Designing a minibinder against a MobC family protein

The target is a MobC family plasmid mobilization relaxosome protein from Bacillota.

Target sequence: MIKIEKNKRLICRVSEKEYEKFEKLVEKSKLTKSEFMRKSILKKKIIVIEDIKDLTIELRRIGNNLNQLTRAVNAVEVKEIRELKEIKENLSITFDEVIKALEKVNK

Starting binder: MSERAKRVLRAMERLEKKKPDEISPEDIADLREIFDFALDNIEAAIAAIAANPDAKLSGSPAGDFLESFGAFFKLLAEQQ

This is the structural model for those sequences.
């Protein structure tokens, strides 16, 4: 097994409410706070939309992914419900980021 | 067809022609409703497949809307 050195530290400030929510999530996970943070940060999909070009790319990606989903289901090619749930979750995240980007542009 | 679906379709037709700098706060509210409806249709598709793994979406309301959403997002991207 390769030994992985953990010699860097990440620091951020959180509100009292955010800390309380964090503690409940850590307790449910049965991980240490460090393990929970590391897995959450390295695993979570982050979409960055900085300008109109990024927005265009993400909108086209959404359209293509929805068309592919529809064709796969209609052809009875979906192997697992988990795949559809993952697509739904990723779309929800992307939709939230699109709304945030539009709010910034149109302030 | 439900009132929600009619409202969403009208909003999609109106918004697909707009550029990002033409999007008003009211338009953003309509986009939220379009996005929520798209997610609800995906959830309906999931439920249908869970109930019958051989189910097809063609000819169903959820399938028709999912295709419409795909086209809508592509058209919205082209206004960029």
């Amino acid at each position: 097994m390769i030994k992985i050195e953990k010699n860097k530290r990440l620091i951020c400030r959180v509100s009292e409410k955010e800390y309380e929510k964090f503690e409940k999530l850590v307790e449910k996970s049965k991980l240490t706070k460090s393990e929970f943070m590391r897995k959450s940060i390295l695993k979570k999909k982050i979409i960055v939309i900085e300008d109109i070009k990024d927005l265009t790319i993400e909108l086209r990606r959404i359209g293509n992914n929805l068309n592919q989903l529809t064709r796969a289901v209609n052809a009875v090619e979906v192997k697992e419900i988990r795949e559809l749930k993952e697509i739904k979750e990723n779309l929800s995240i992307t939709f939230d980021e699109v709304i945030k980007a539009l709010e910034k542009v149109n302030k | 067809m439900s009132e929600r679906a009619k409202r969403v379709l009208r909003a999609m037709e109106r918004l697909e022609k707009k550029k990002p700098d033409e999007i008003s706060p009211e338009d953003i509210a309509d986009l939220r409703e379009i996005f929520d409806f798209a997610l609800d249709n995906i959830e309906a598709a999931i439920a249908a497949i869970a109930a019958n793994p051989d189910a097809k979406l063609s000819g169903s309301p959820a399938g028709d809307f999912l295709e419409s959403f795909g086209a809508f997002f592509k058209l919205l991207a082209e206004q960029q």

All structures and binding effects here are computed, not measured, and may be mistaken.

Round 1 swaps R32K, L57Q and L66I into the starting binder, and predicted affinity falls sharply. Originally, binder R32 lies against target I99 and forms a salt bridge with E103, while binder L57 rests on target V73 and binder L66 only grazes the surface. The variant cannot be placed reliably, so its contacts cannot show which swap is responsible. The starting binder remains the template, the best design so far and the basis for the next round.

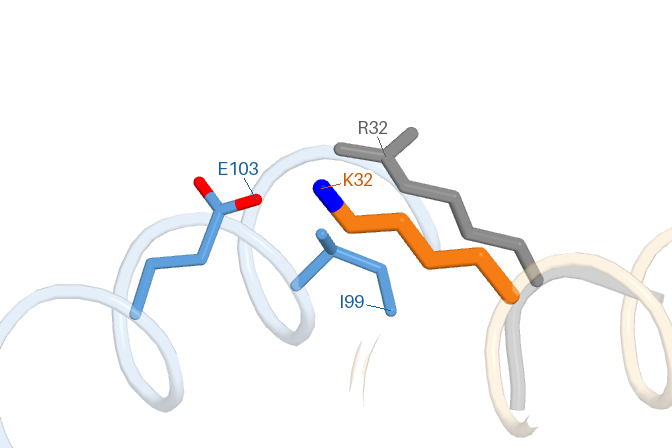
R32K laid onto the template's pose, with the old side chain gray, the new one orange and target I99 and E103 blue. Throughout, dashed lines are the polar contacts of just the one model drawn; the text goes by what most predictions agree on, which may be fewer bonds.

Round 2 tries L31K and K74I, and predicted binding is much weaker. In binder helix 3, I74 still touches target G63 but gives up lysine's packing and hydrogen bond with N64. In helix 2, K31 brings a charged side chain against target L102, which the leucine only brushed. Either the lost polar contact or a charge beside a hydrophobic patch could be the cost.

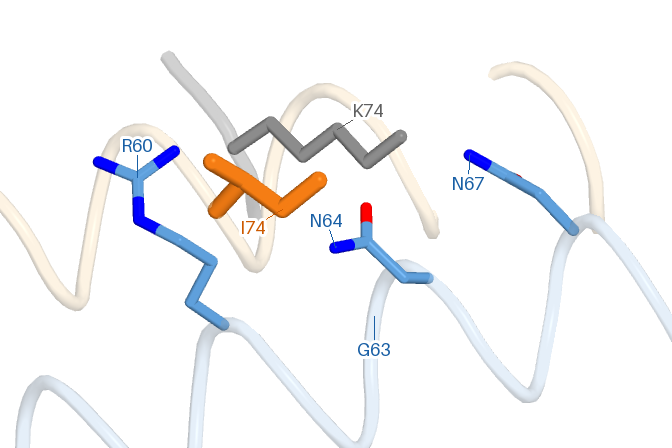
K74I beside target R60, G63, N64 and N67.

In round 3, L57Y and Q80S leave predicted affinity about the same. Binder Y57 keeps the contact with target V73, but the backbone hydrogen bonds from binder positions 57 and 58 to target N74 disappear. At the end of the binder, S80 gains a hydrogen bond to target T56. The gain may offset the losses, and neither swap is kept.

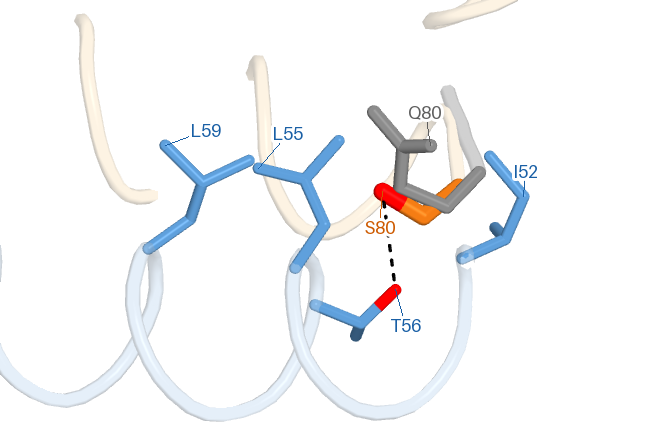
Q80S with target I52, L55, T56 and L59.

Round 4 makes the loop swaps D21S and I23L, which together are expected to enhance affinity. Both old residues hardly reach the target. Now S21 meets target I52, and L23 sits against target L102 while its backbone hydrogen-bonds to N106. A better seated loop probably outweighs the contacts lost between binder P20 and target L55 and between binder L57 and target N74. Both swaps enter the template.

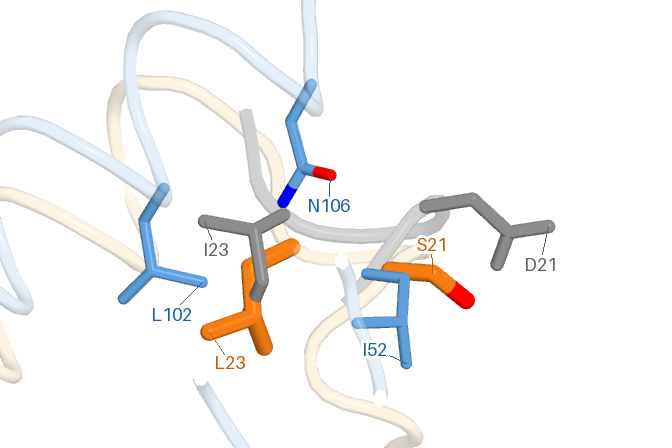
I23L and D21S near target I52, L102 and N106.

Round 5 introduces F35D in helix 2 and ranks about level with the template. Like the phenylalanine, the aspartate lies against target F95, and elsewhere binder Q80 gains a hydrogen bond to target T56. Replacing an aromatic ring with a charge on a hydrophobic surface is usually costly, and the contacts do not really explain the tolerance. The template keeps F35.

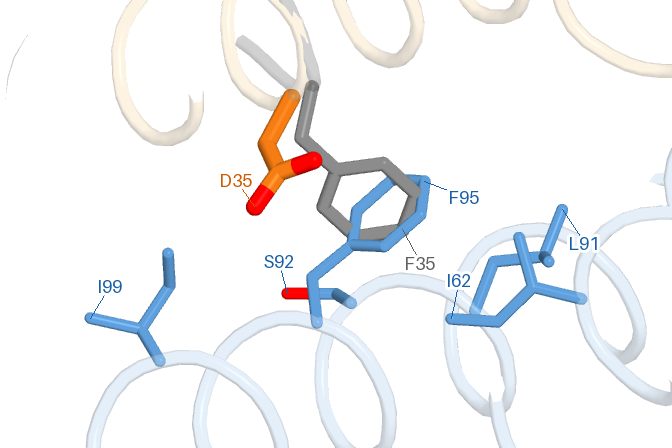
F35D among target I62, L91, S92, F95 and I99.

Round 6 combines L66I, E67K and F73D in helix 3, and predicted affinity falls. In the template, binder L66 touches target L69 and T70, E67 hydrogen-bonds to target N74, and F73 covers target I62 and L66. The variant sits differently: I66 meets target I87, K67 has no stable partner, and D73 forms a salt bridge with target K45. Losing the ring from a hydrophobic patch may drive the move, but the three effects cannot be separated.

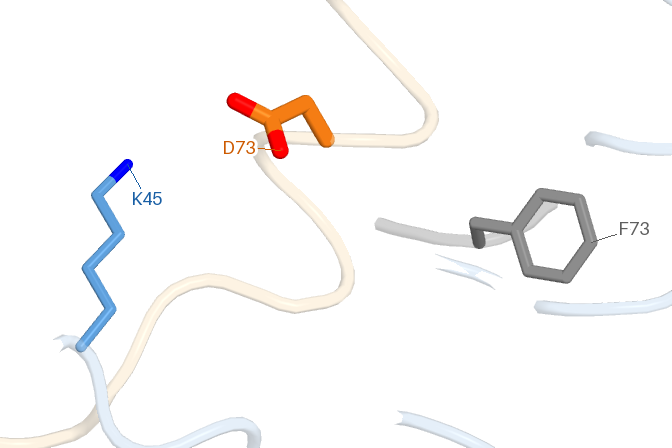
F73D and target K45, with the old binder laid onto the new pose.

With L23K, I42Y and E43F, round 7 ranks far worse. The template uses L23 against target L102, I42 against target L66, L69 and K88, and E43 in a salt bridge with that same lysine. No dependable pose emerges for the variant. Plausible causes include a charge at a hydrophobic contact, crowding by the new rings and removal of the salt bridge.

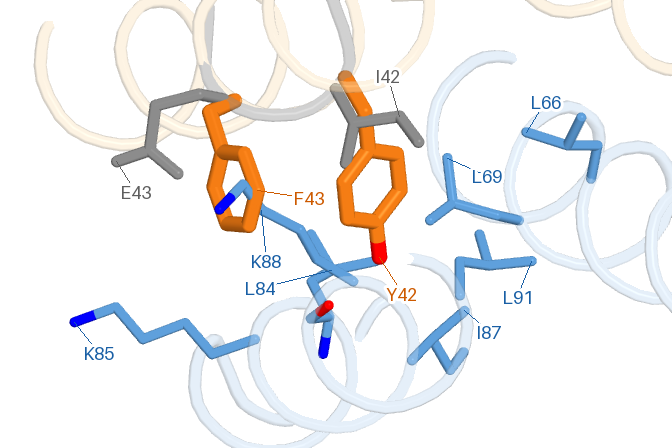
I42Y and E43F laid onto the template's pose, near target L66, L69, L84 and K88.

Round 8 tests P20L, and predicted binding is stronger. The proline in this binder loop touches target L59 and makes a backbone hydrogen bond to target N106. Leucine preserves both and also reaches target L102, although binder L23 loses its own bond to N106. The longer, more flexible side chain seems to help by bridging leucines on two target helices. L20 joins the template.

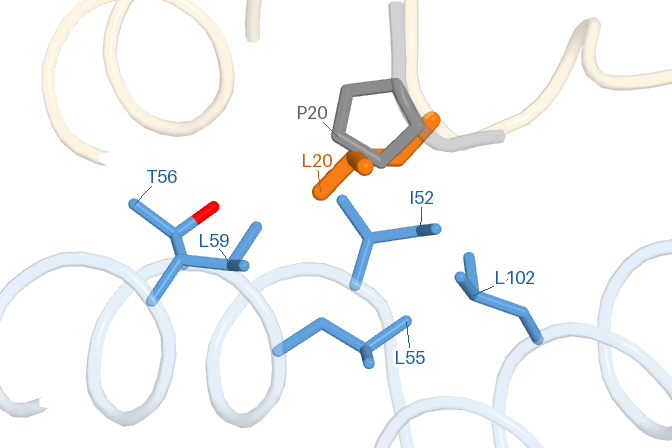
P20L facing target I52, L55, T56, L59 and L102.

The swap in round 9, S58E, is predicted to make little difference. Glutamate still leans on target N74 but lacks the backbone hydrogen bond that serine made there, while binder E22 and L23 gain backbone bonds to target N106. Nothing suggests that the added charge finds a partner, and S58 stays.

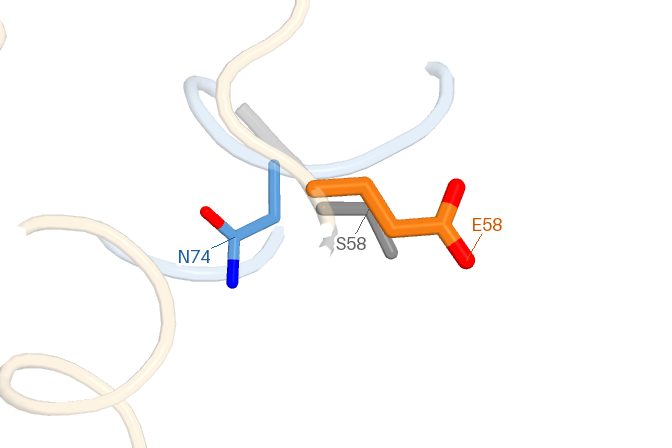
S58E next to target N74.

Round 10 makes F35G, which is expected to reduce affinity. The binder's ring spans target F95, V98 and I99, whereas glycine scarcely reaches F95. Nearby, binder L39 loses target F95, and binder I42 loses target L66 and K88. Since aspartate was tolerated on an earlier template, the trouble may be the absence of any side chain, or glycine's tendency to loosen a helix, more than the loss of the ring itself.

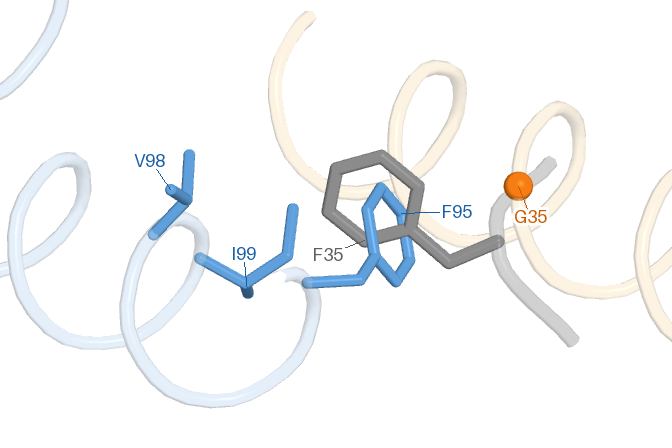
F35G opposite target F95, V98 and I99.

In round 11, I49L leaves predicted binding essentially unchanged. Isoleucine in this part of helix 2 touches target V73 and I81, and leucine holds only V73. The contact with I81 appears dispensable here, but the swap offers no advantage and is dropped.

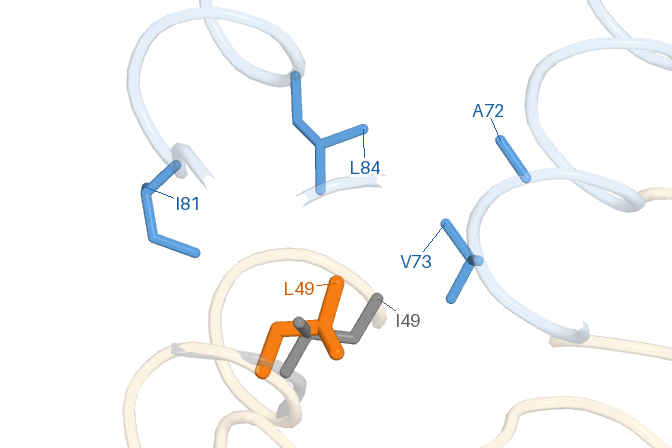
I49L with target A72, V73, I81 and L84.

Round 12 pairs L20F with L39I, and the combination is predicted to be harmful. Binder F20 retains leucine's contacts and adds target I52 and L55, while I39 meets target K88, S92 and F95 just as L39 did. Binder K74 loses target G63, but the contacts give no clear reason for the decline. Touching more target residues does not guarantee a better prediction.

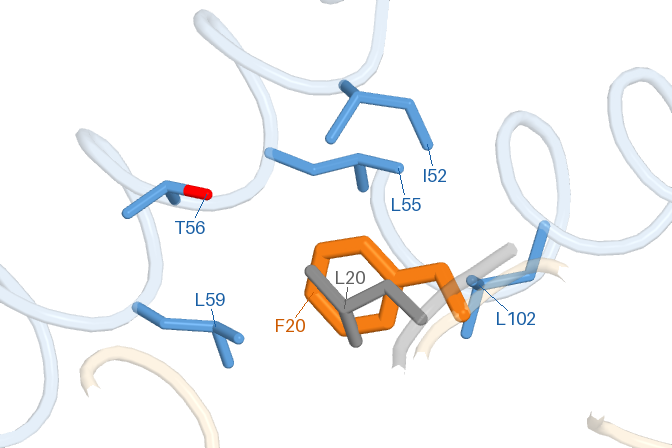
L20F among target I52, L55, T56, L59 and L102.

Round 13 brings in A45M, A55V and L66Q, and predicted affinity holds steady. The larger M45 and V55 only skim the target, around V73 and V76 respectively. Binder Q66 settles against target T70, while binder I49 loses target V73 and I81. Contacts seem to be redistributed without a net gain, so the template stands.

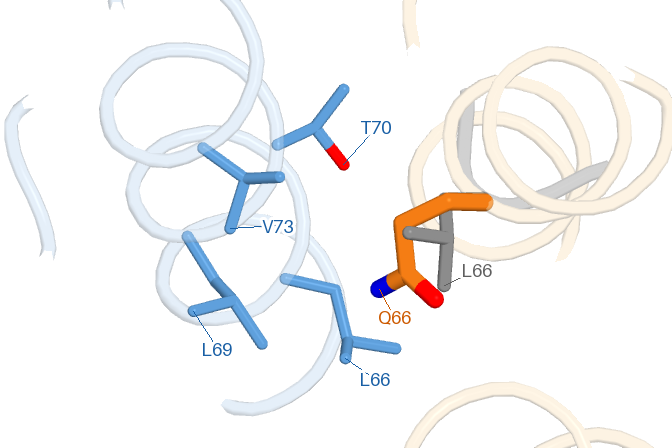
Binder swap L66Q near target L66, L69, T70 and V73.

Q79N, in round 14, is predicted to be harmless. Neither amide makes a lasting target contact from this end of helix 3, which probably explains why shortening the side chain matters so little. Q79 is retained.

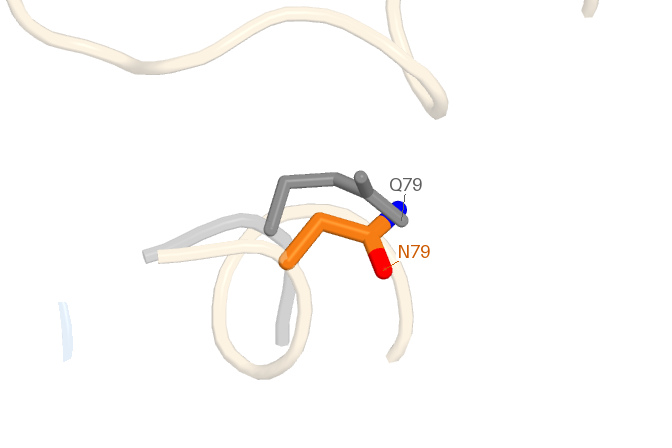
Q79N, with no target residue close enough to be drawn.

Round 15 tries L39I alone, and it ranks about the same as the template. Both side chains fit against target K88, S92 and F95, and L39 stays. This points to L20F as the likely problem in round 12, alone or in combination with I39. Perhaps the ring is too bulky for a site that suits leucine.

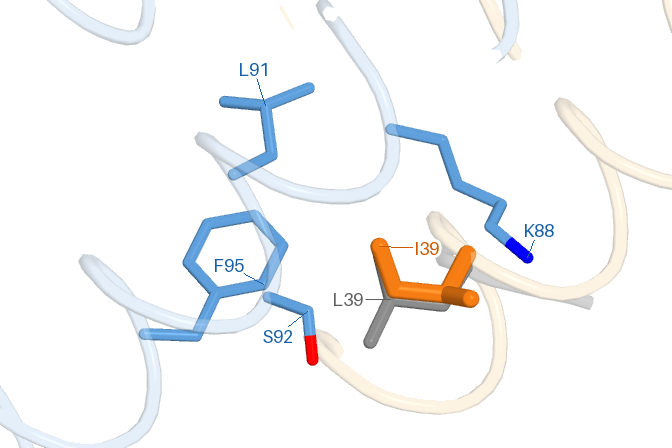
L39I beside target K88, L91, S92 and F95.

Round 16 changes helix 3 with G63V, F69I and L76W, and predicted affinity rises. Binder V63 reaches target T70, where glycine had no stable contact. I69 rests on target L66, which the phenylalanine only grazed, and W76 takes over leucine's contact with target L59. Elsewhere, binder F35 gains target I62 and the backbones of E22 and L23 bond to target N106, while binder F73 loses target L66 and F95. The helix may fit this largely hydrophobic face better, though no single swap can take the credit. All three go into the template.

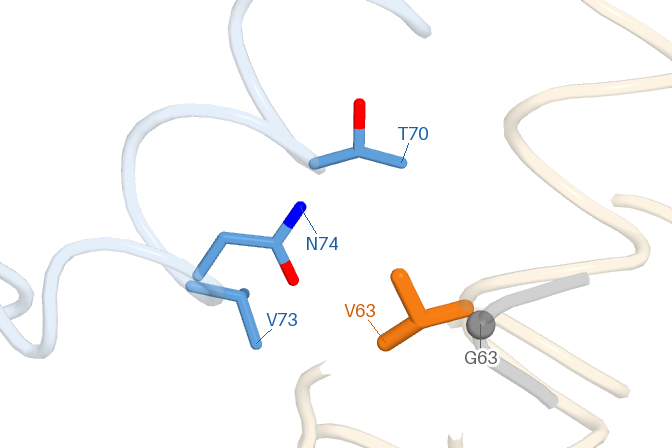
G63V near target T70, V73 and N74.

Round 17 applies R32Y, E43M and E67D, which are expected to reduce affinity greatly. In the template, R32 and E43 form salt bridges with target E103 and K88, and E67 hydrogen-bonds to target N74. None of the replacements holds a steady contact, the binder shifts, and its F35 leaves target V98 and I99. Tyrosine and methionine cannot form those bridges, and aspartate has less reach than glutamate, so the original polar pairs may help align the hydrophobic face.

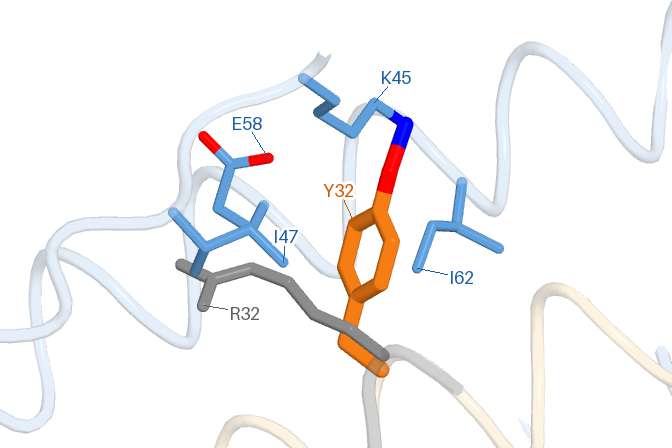
R32Y with target K45, I47, E58 and I62, with the old binder laid onto the new pose.

In round 18, S21Q and I49K bring no clear change in predicted binding. Binder Q21 touches target I52. K49 lies along target V73 and I81 and hydrogen-bonds to the backbone of V73 and A75, showing how lysine's carbon chain can stand in for a hydrophobic residue. However, binder S58 and E67 lose their interactions with target N74, which may cancel the gains. Neither swap is kept.

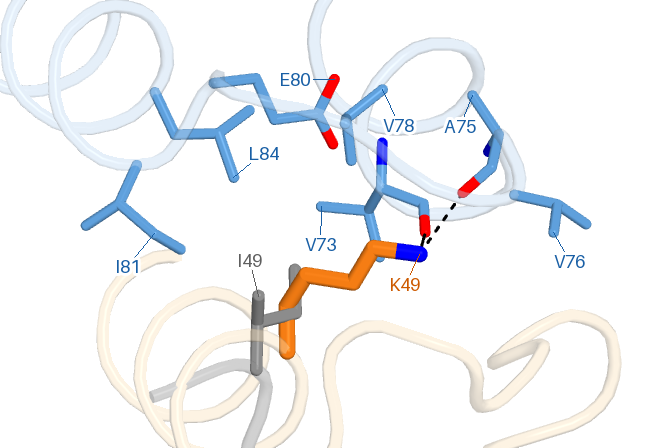
I49K among target residues including V73, A75, V76 and I81.

Round 19 tests E78Q, and predicted affinity stays about where it was. Binder E78 in helix 3 only brushes target R60, and glutamine has no regular contact. The opposite charges apparently contribute little in this arrangement, and the template is unchanged.

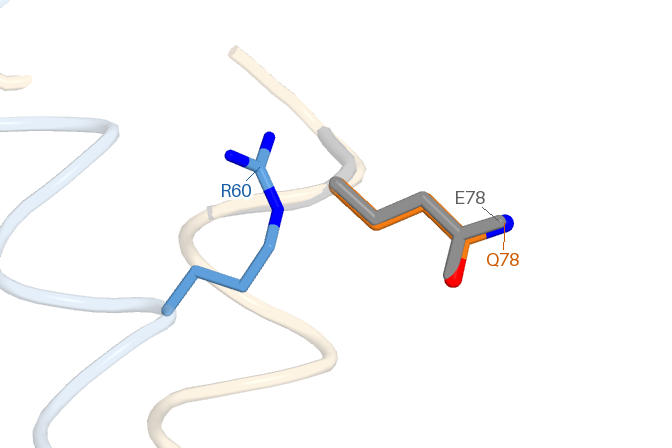
E78Q near target R60.

The best design is the template from round 16, carrying P20L, D21S, I23L, G63V, F69I and L76W. It ranks far better than the starting binder, and its interface is predicted with confidence.

Final binder: MSERAKRVLRAMERLEKKKLSELSPEDIADLREIFDFALDNIEAAIAAIAANPDAKLSGSPAVDFLESIGAFFKLWAEQQ

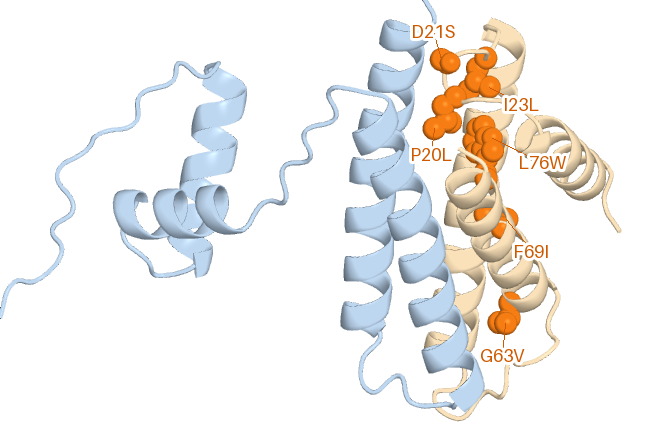
The whole final complex, with the target pale blue, the binder pale orange and the side chains that differ from the start as orange spheres.

Against this target, the predictions favor a long hydrophobic face built from two binder helices and a loop. In the loop, leucines at 20 and 23 gather around target L102, with L20 also reaching target L55 and L59 and the backbone bonding to N106. In helix 2, binder I28, F35 and L39 cover the target from S92 to L102, and I42 and I46 extend the face toward target L69, I81 and L84. In helix 3, the favored set is V63, I69 and W76, against target T70, L66 and L59 respectively, alongside binder F73 on target L59 and I62.

The predictions also favor keeping long, charged binder side chains around that face: R32 for target E103, E43 for target K88, E67 for target N74 and K74 near target G63. Every variant that replaces one of them ranks worse, though always with other swaps present. Glycine at binder position 35 is best avoided, as is, probably, phenylalanine at 20. On the weaker evidence of combined swaps, so are charges at 23, 31 and 73 and a bulky ring at 42. Binder positions 49, 58, 78 and 79 accept the swaps tried with little predicted effect.